# Side-chain swaps in a minibinder against ribosomal RNA large subunit methyltransferase H

The target was bacterial ribosomal RNA large subunit methyltransferase H.

Target sequence: MKCNIISIGHKPTNWESEGIKYYVKQLPKNCLINFIDIKGKQHPKMKKDEVLKLEKELILDKLDPANKIIVCDISGKKLSSINLSRMIQKSLNINEDIAFIIGGSYGLSEEIVKKANFILSVSDLTFPHRLFKIMLIEQIYRSFSIINNMPYHK

Starting binder sequence: GLTPAEREKRKEPRVFRVMHDFLQWFVPVVEELEEFWRRYGEAGRREAERTLEILEKQWERLMKRAYAAN

Predicted structure:
């Protein structure tokens, strides 16, 4: 199973990348994480709708429509670690690739959200952009710890 | 089998240990902040989000120290 993480403007620092790499290294061999980091291009005079439209086009260019599309948005449903692990397990069982989509500072266009097979909320709060991707990776790791009955999950 | 030196290399990197410990603490803290703003409305939300910004700065300090110590 491939897990593609498509994100706008969330490039981690060198020190964050090293920690993230170790999380990824600990995942089972049947889960391959592919980071697709899209550099956001905002002009000071661009309106929110114009930014969202450009970001939508960039995301669609990288998105495989055959993937299970999980949009990360505050409007989504919070899942317990157990329920997220069950969702991931179903995709593993049928060798279904997953795309997680993380928007930029304005969030995601309605068109992208409508393409989602599931809308996932990590928190009801606006997160600092630097932590969002890291928390997602930890949640994916936690899901696999549950699937493999490892001692990580509390 | 593995040599003693090879077994030592399986130890968790310091940057990962710091990241892991922070996230283990941070997730429950976010849940508490969510409950706090629900209880106290928009002013509570602003205070919770300000607290998250402070925690992000502490995160950066912790990660930089761990990275430099590698």
């Amino acid at each position: 199973m491939k897990c593609n993480i498509i994100s706008i403007g969330h490039k981690p620092t060198n020190w964050e990348s090293e920690g993230i790499k170790y999380y990824v290294k600990q995942l089972p061999k049947n889960c391959l994480i592919n980071f697709i980091d899209i550099k956001g291009k905002q002009h000071p005079k661009m309106k929110k709708d114009e930014v969202l439209k450009l970001e939508k086009e960039l995301i669609l260019d990288k998105l495989d429509p055959a993937n299970k599309i999980i949009v990360c948005d505050i409007s989504g449903k919070k899942l317990s670690s157990i329920n997220l692990s069950r969702m991931i397990q179903k995709s593993l069982n049928i060798n279904e690739d997953i795309a997680f989509i993380i928007g930029g500072s304005y969030g995601l266009s309605e068109e992208i959200v409508k393409k989602a097979n599931f809308i996932l909320s990590v928190s009801d709060l606006t997160f600092p952009h630097r932590l969002f991707k890291i928390m997602l990776i930890e949640q994916i790791y936690r899901s696999f710890s549950i699937i493999n009955n490892m001692p990580y999950h509390k | 089998g593995l040599t003693p030196a090879e077994r030592e290399k399986r130890k968790e990197p310091r940057v990962f240990r710091v990241m892991h410990d922070f996230l283990q603490w941070f997730v429950p803290v976010v849940e508490e902040l969510e409950e706090f703003w629900r209880r106290y409305g928009e002013a509570g939300r602003r205070e919770a989000e300000r607290t998250l910004e402070i925690l992000e700065k502490q995160w950066e300090r912790l990660m930089k120290r761990a990275y430099a110590a590698n």

All structures and effects on binding described here were predicted computationally, and none was measured experimentally.

## F26M

In the starting design, the initial reference, binder Phe26 on helix 1 lay against target Phe127, Leu131 and Met135. The calculation was indifferent to methionine here, so the reference stood. Met26 only grazed target Leu131, but new contacts from binder Leu23, Leu52 and Glu56 may have compensated.

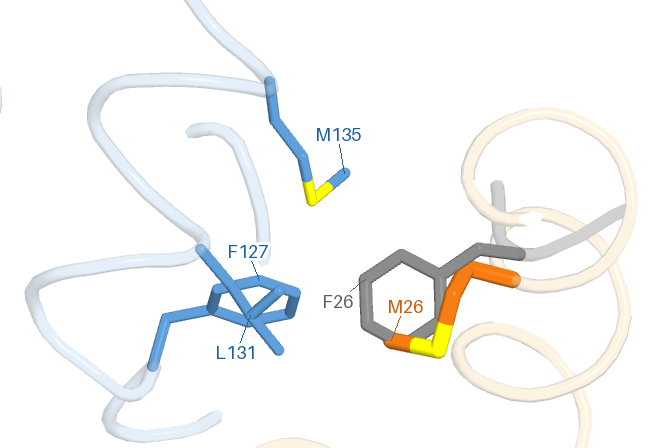
F26M, with the old side chain in gray, the new one in orange, and target Phe127, Leu131 and Met135 in blue. Dashes in these pictures mark polar contacts in a single prediction; a bond that most other predictions lack is treated as absent in the text.

## F16M

Binder Phe16, on helix 1, packed against target Tyr22 and Tyr23. The methionine variant came out about level and was set aside. Met16 held only target Tyr22, suggesting that an aromatic ring was not essential.

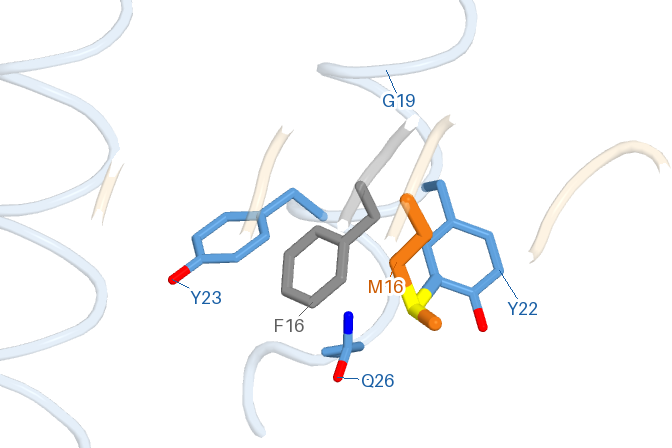
F16M beside target Gly19, Tyr22, Tyr23 and Gln26.

## M19I

Met19, on binder helix 1, contacted target Glu16, Gly19, Tyr23 and Ile134. Isoleucine was disfavored by the calculation, and methionine stayed. No reliable pose emerged; the shorter, β-branched side chain may have fitted poorly against the target's helices.

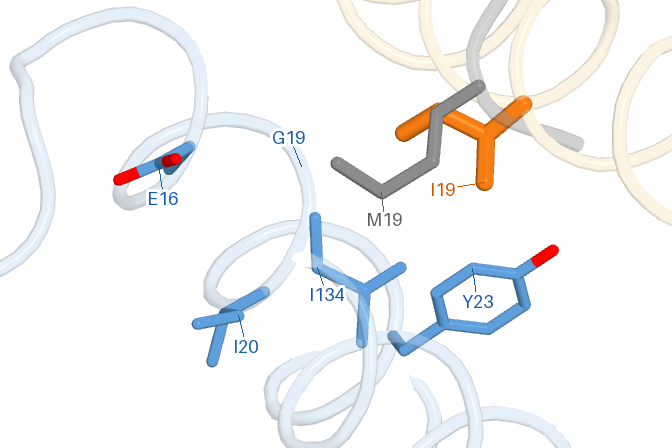
M19I among target Glu16, Gly19, Ile20, Tyr23 and Ile134.

## E60G

On helix 2, binder Glu60 touched target Trp15 and formed a salt bridge with target Arg130. Swapping in glycine made little difference and was not carried forward. Gly60 lost the bridge and scarcely reached target Trp15, so that charge pair appeared dispensable.

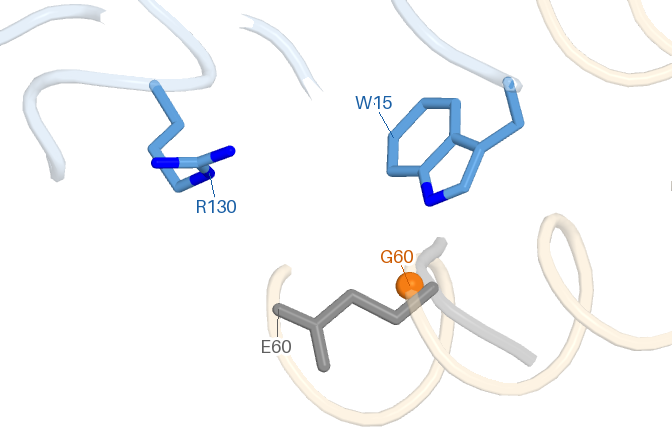
E60G with target Trp15 and Arg130.

## K64Q

Binder Lys64, on helix 2, only brushed target Trp15. Glutamine was neither favored nor disfavored, leaving the reference unchanged. It made the same marginal contact, consistent with a minor role for this charge.

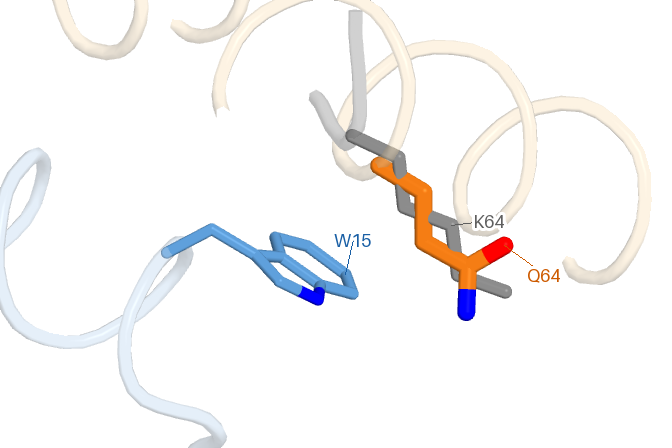
K64Q near target Trp15.

## F16L

Leucine replaced binder Phe16, whose ring rested on target Tyr22 and Tyr23. The calculation disfavored this variant, and it was dropped. Its placement was uncertain. Since methionine was tolerated, leucine may have lacked the reach or flexibility to fit against the tyrosines.

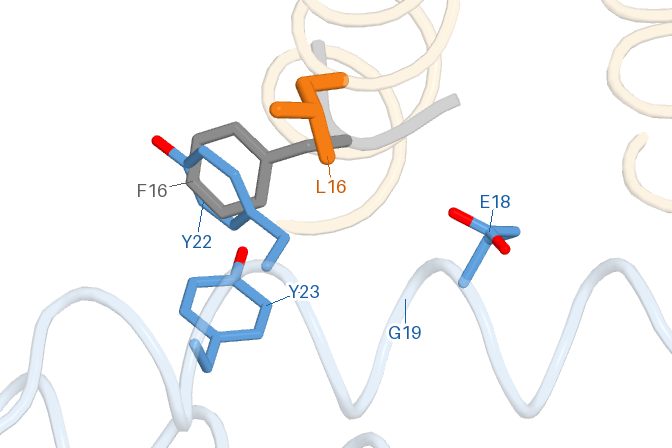
F16L beside target Glu18, Gly19, Tyr22 and Tyr23.

## Y67A

Near the end of helix 2, binder Tyr67 met target Asn14, Trp15 and Glu18. The alanine variant roughly matched the reference without replacing it. Ala67 still touched target Trp15, implying that the large ring added little net benefit.

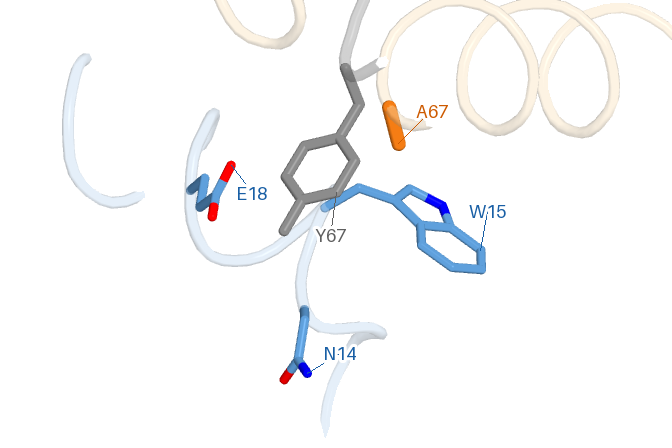
Y67A with target Asn14, Trp15 and Glu18.

## E34K

Binder Glu34, on helix 1, formed a salt bridge with target Lys78 and hydrogen bonds to target Ser123 and the Asp124 backbone, despite the nearby negative charge of Asp124. Lysine was disfavored by the calculation and was not kept. The complex could not be modelled with confidence. Charge reversal probably replaced attraction to target Lys78 with repulsion and disturbed the hydrogen bonds.

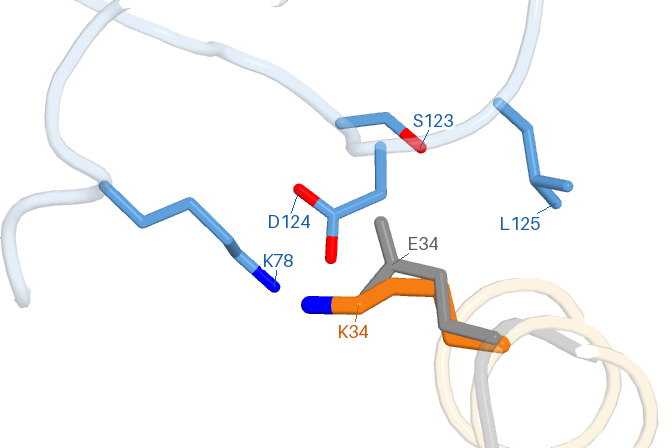
E34K laid onto the earlier design's pose, with target Lys78, Ser123, Asp124 and Leu125.

## K11G

Lys11, early in binder helix 1, skimmed target Tyr22. Glycine left the prediction essentially unchanged, and lysine remained. Gly11 had no persistent target contact, but there had apparently been little to lose.

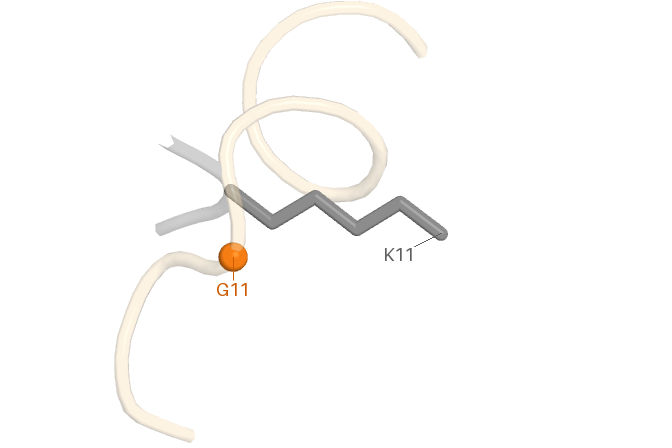
K11G, with no target residue close enough to be drawn.

## M19F

This swap put phenylalanine where binder Met19 touched target Glu16, Gly19, Tyr23 and Ile134. The calculation showed no clear preference, so the reference held. The ring exchanged target Glu16 for Ile20 and kept the other contacts. Bulk was thus tolerated, pointing to shape or reach as isoleucine's problem.

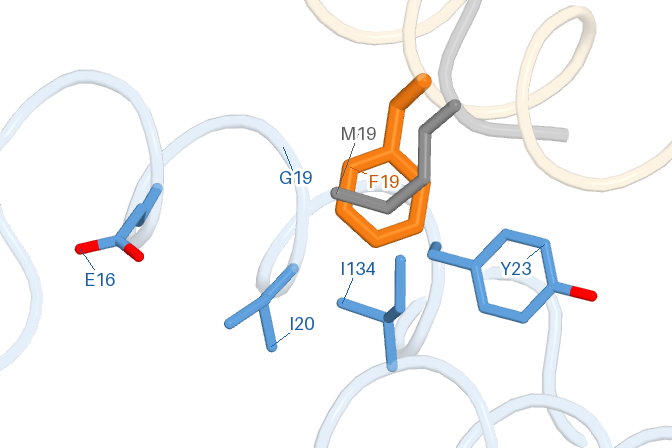
M19F among target Glu16, Gly19, Ile20, Tyr23 and Ile134.

## Q24I

Binder Gln24, on helix 1, hydrogen-bonded to target Arg142 and Tyr152. Isoleucine fared about equally and was not adopted. It merely grazed those residues and target Glu138; new packing between binder Leu23 and target Met135 may have offset the lost bonds.

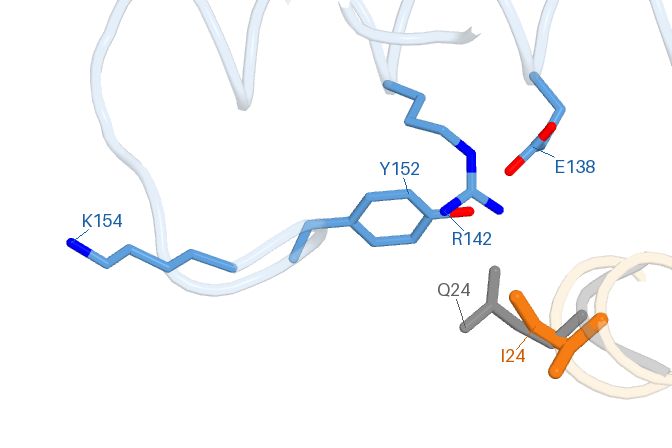
Q24I with target Glu138, Arg142, Tyr152 and Lys154.

## F26L

Leucine took the place of binder Phe26, which contacted target Phe127, Leu131 and Met135. This variant was favored by the calculation and became the reference. Leu26 packed against target Met135, as did binder Leu23, while binder Leu52 reached target Phe127 and binder Glu56 hydrogen-bonded to the target Arg130 backbone. The neutral methionine variant had gained the same contacts elsewhere, so these alone did not explain the result. Compact leucine may simply have fitted the hydrophobic patch better.

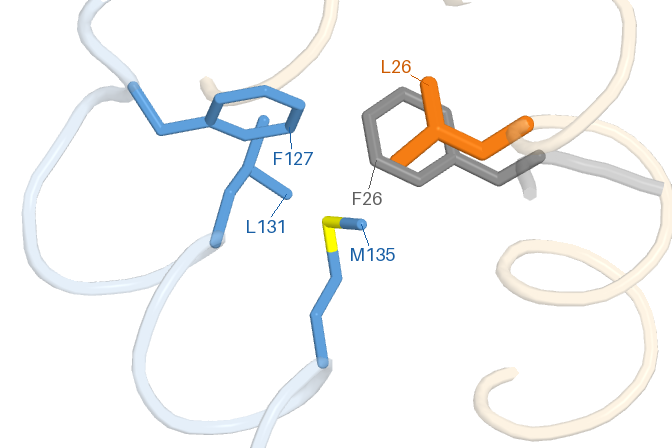
F26L against target Phe127, Leu131 and Met135.

## Y67I

In the F26L reference, binder Tyr67 lay against target Asn14 and Trp15. The calculation strongly favored isoleucine, which was carried forward. Ile67 packed against target Trp15 and Glu18. On helix 1, binder Glu8 gained a hydrogen bond to target Tyr22, and binder Lys11 met that ring and formed a salt bridge with target Glu18, while binder Pro13, Val15 and Met19 gave up contacts. A medium-sized hydrophobic residue may have let this end settle differently, supplying packing that alanine, tried before F26L, could not.

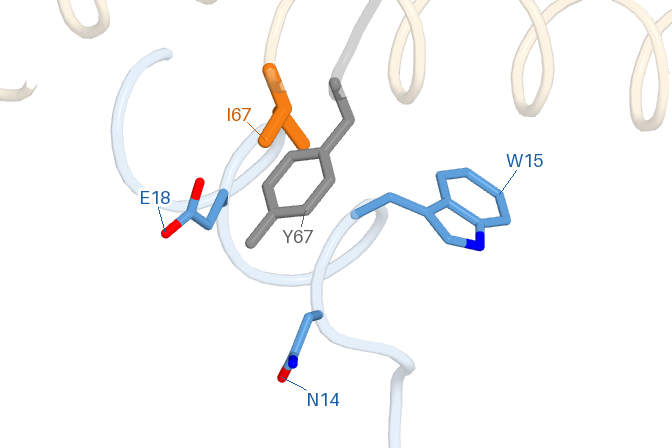
Y67I with target Asn14, Trp15 and Glu18.

## R45M

In the F26L+Y67I reference, binder Arg45 on helix 2 lightly touched target Ile74, Asp124, Leu125 and Thr126. Methionine was strongly disfavored by the calculation and was discarded. Met45 made no stable target contact. Such faint contacts hardly explained the penalty, though lost attraction to the acidic target Asp124 may have contributed.

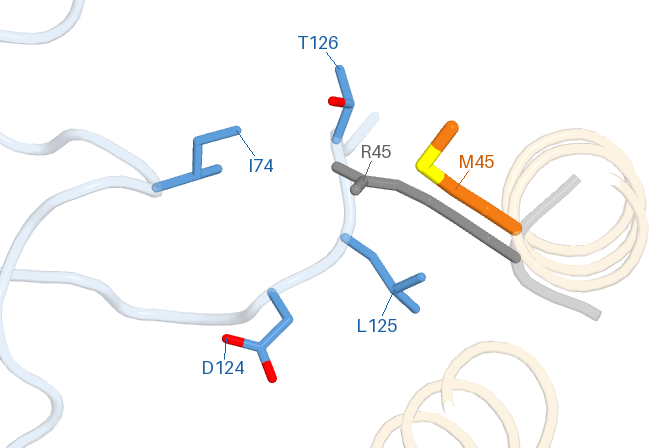
R45M near target Ile74, Asp124, Leu125 and Thr126.

## R45W

Binder Arg45, at the edge of the target loop around Asp124, was swapped for tryptophan. The calculation disfavored this by a wide margin, and arginine stayed. No dependable pose was obtained. A bulky neutral ring presumably could not stand in for a flexible, charged side chain.

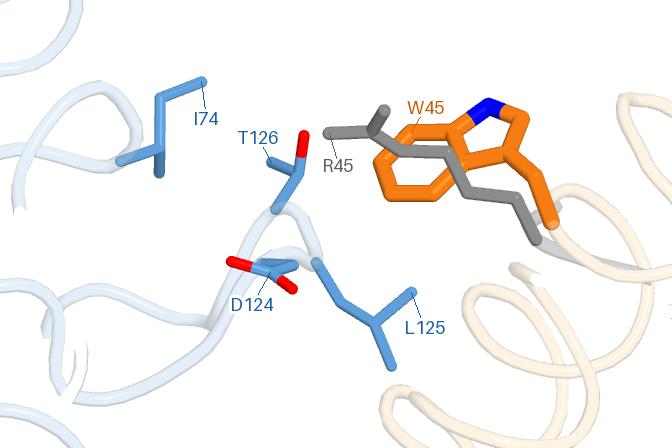
R45W near target Ile74, Asp124, Leu125 and Thr126.

## R45V

Valine replaced binder Arg45 beside the same target loop. It was heavily disfavored by the calculation, leaving the reference intact. Val45 had no lasting contact with the target. The poor showing of differently shaped hydrophobic residues suggested a need for arginine's charge or hydrogen bonding.

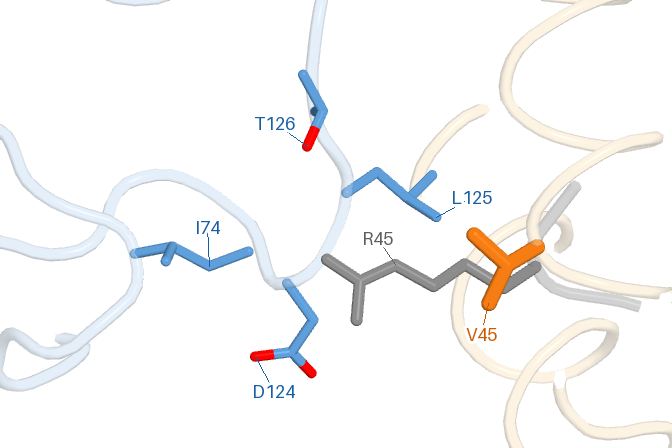
R45V near target Ile74, Asp124, Leu125 and Thr126.

## W37A

Binder Trp37, on helix 1, rested against target Asp124 in the reference. The calculation favored alanine, and this variant became the new reference. Ala37 only brushed target Leu125, and no new contacts accounted for the gain. Removing the indole may have eased crowding beside the target loop.

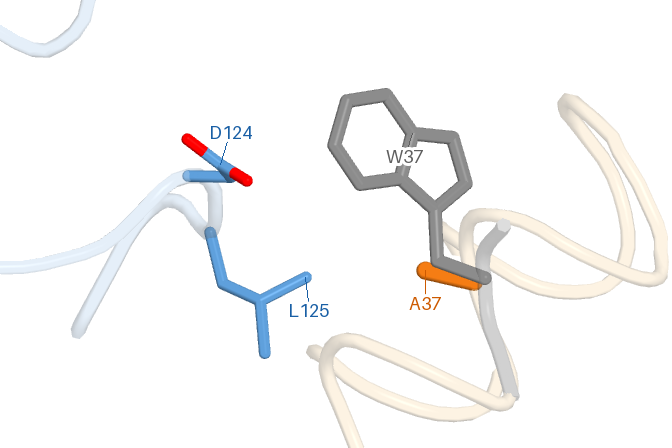
W37A beside target Asp124 and Leu125.

## E8Q

Binder Glu8, on helix 1, hydrogen-bonded to target Tyr22. Glutamine proved about equivalent and was not retained. The bond survived, suggesting that it did not need a negative charge, although binder Glu12 lost its packing against target Lys25.

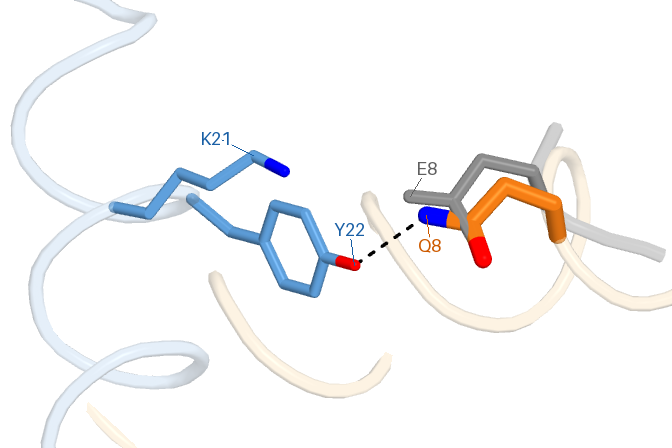
E8Q with target Lys21 and Tyr22.

## F26L+W37A+Y67I

The best design overall carried F26L+W37A+Y67I. It was strongly favored by the calculation over the start, and its interface was predicted with confidence.

Final binder sequence: GLTPAEREKRKEPRVFRVMHDFLQWLVPVVEELEEFARRYGEAGRREAERTLEILEKQWERLMKRAIAAN

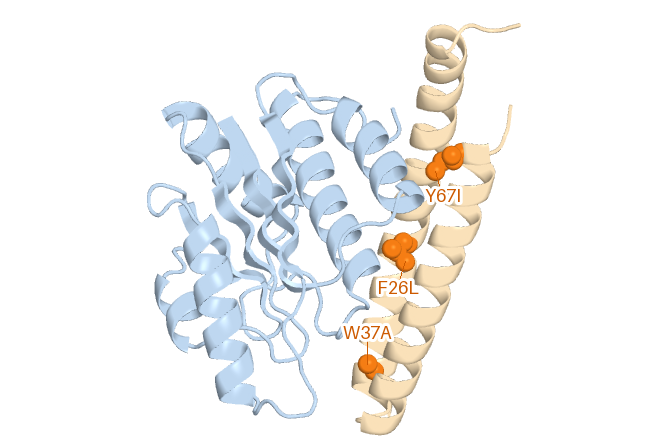
The whole final complex, with the target in pale blue, the binder in pale orange and the F26L+W37A+Y67I side chains as orange spheres.

For this target, the predictions favored a hydrophobic center, with binder Met19, Phe22, Leu23, Leu26, Val30 and Leu52 covering target Tyr23, Phe127, Leu131, Ile134 and Met135. Among the residues tried in the binder, leucine suited position 26 best, while positions 16 and 19 accepted phenylalanine or methionine. At one end, binder Trp59, Met63 and Ile67 gathered around target Trp15, with isoleucine much preferred to tyrosine at 67. At the other, the target's Lys78 and its loop around Asp124 were best met by an acidic binder residue at 34, arginine at 45 and a small side chain at 37.

Predicted binding was insensitive to the swaps tried at binder positions 8, 11, 24, 60 and 64, although Lys11 was tested before its salt bridge formed. The predictions argued against leucine at 16, isoleucine at 19, charge reversal at 34 and, above all, hydrophobic replacements for binder Arg45, however slight its contacts appeared.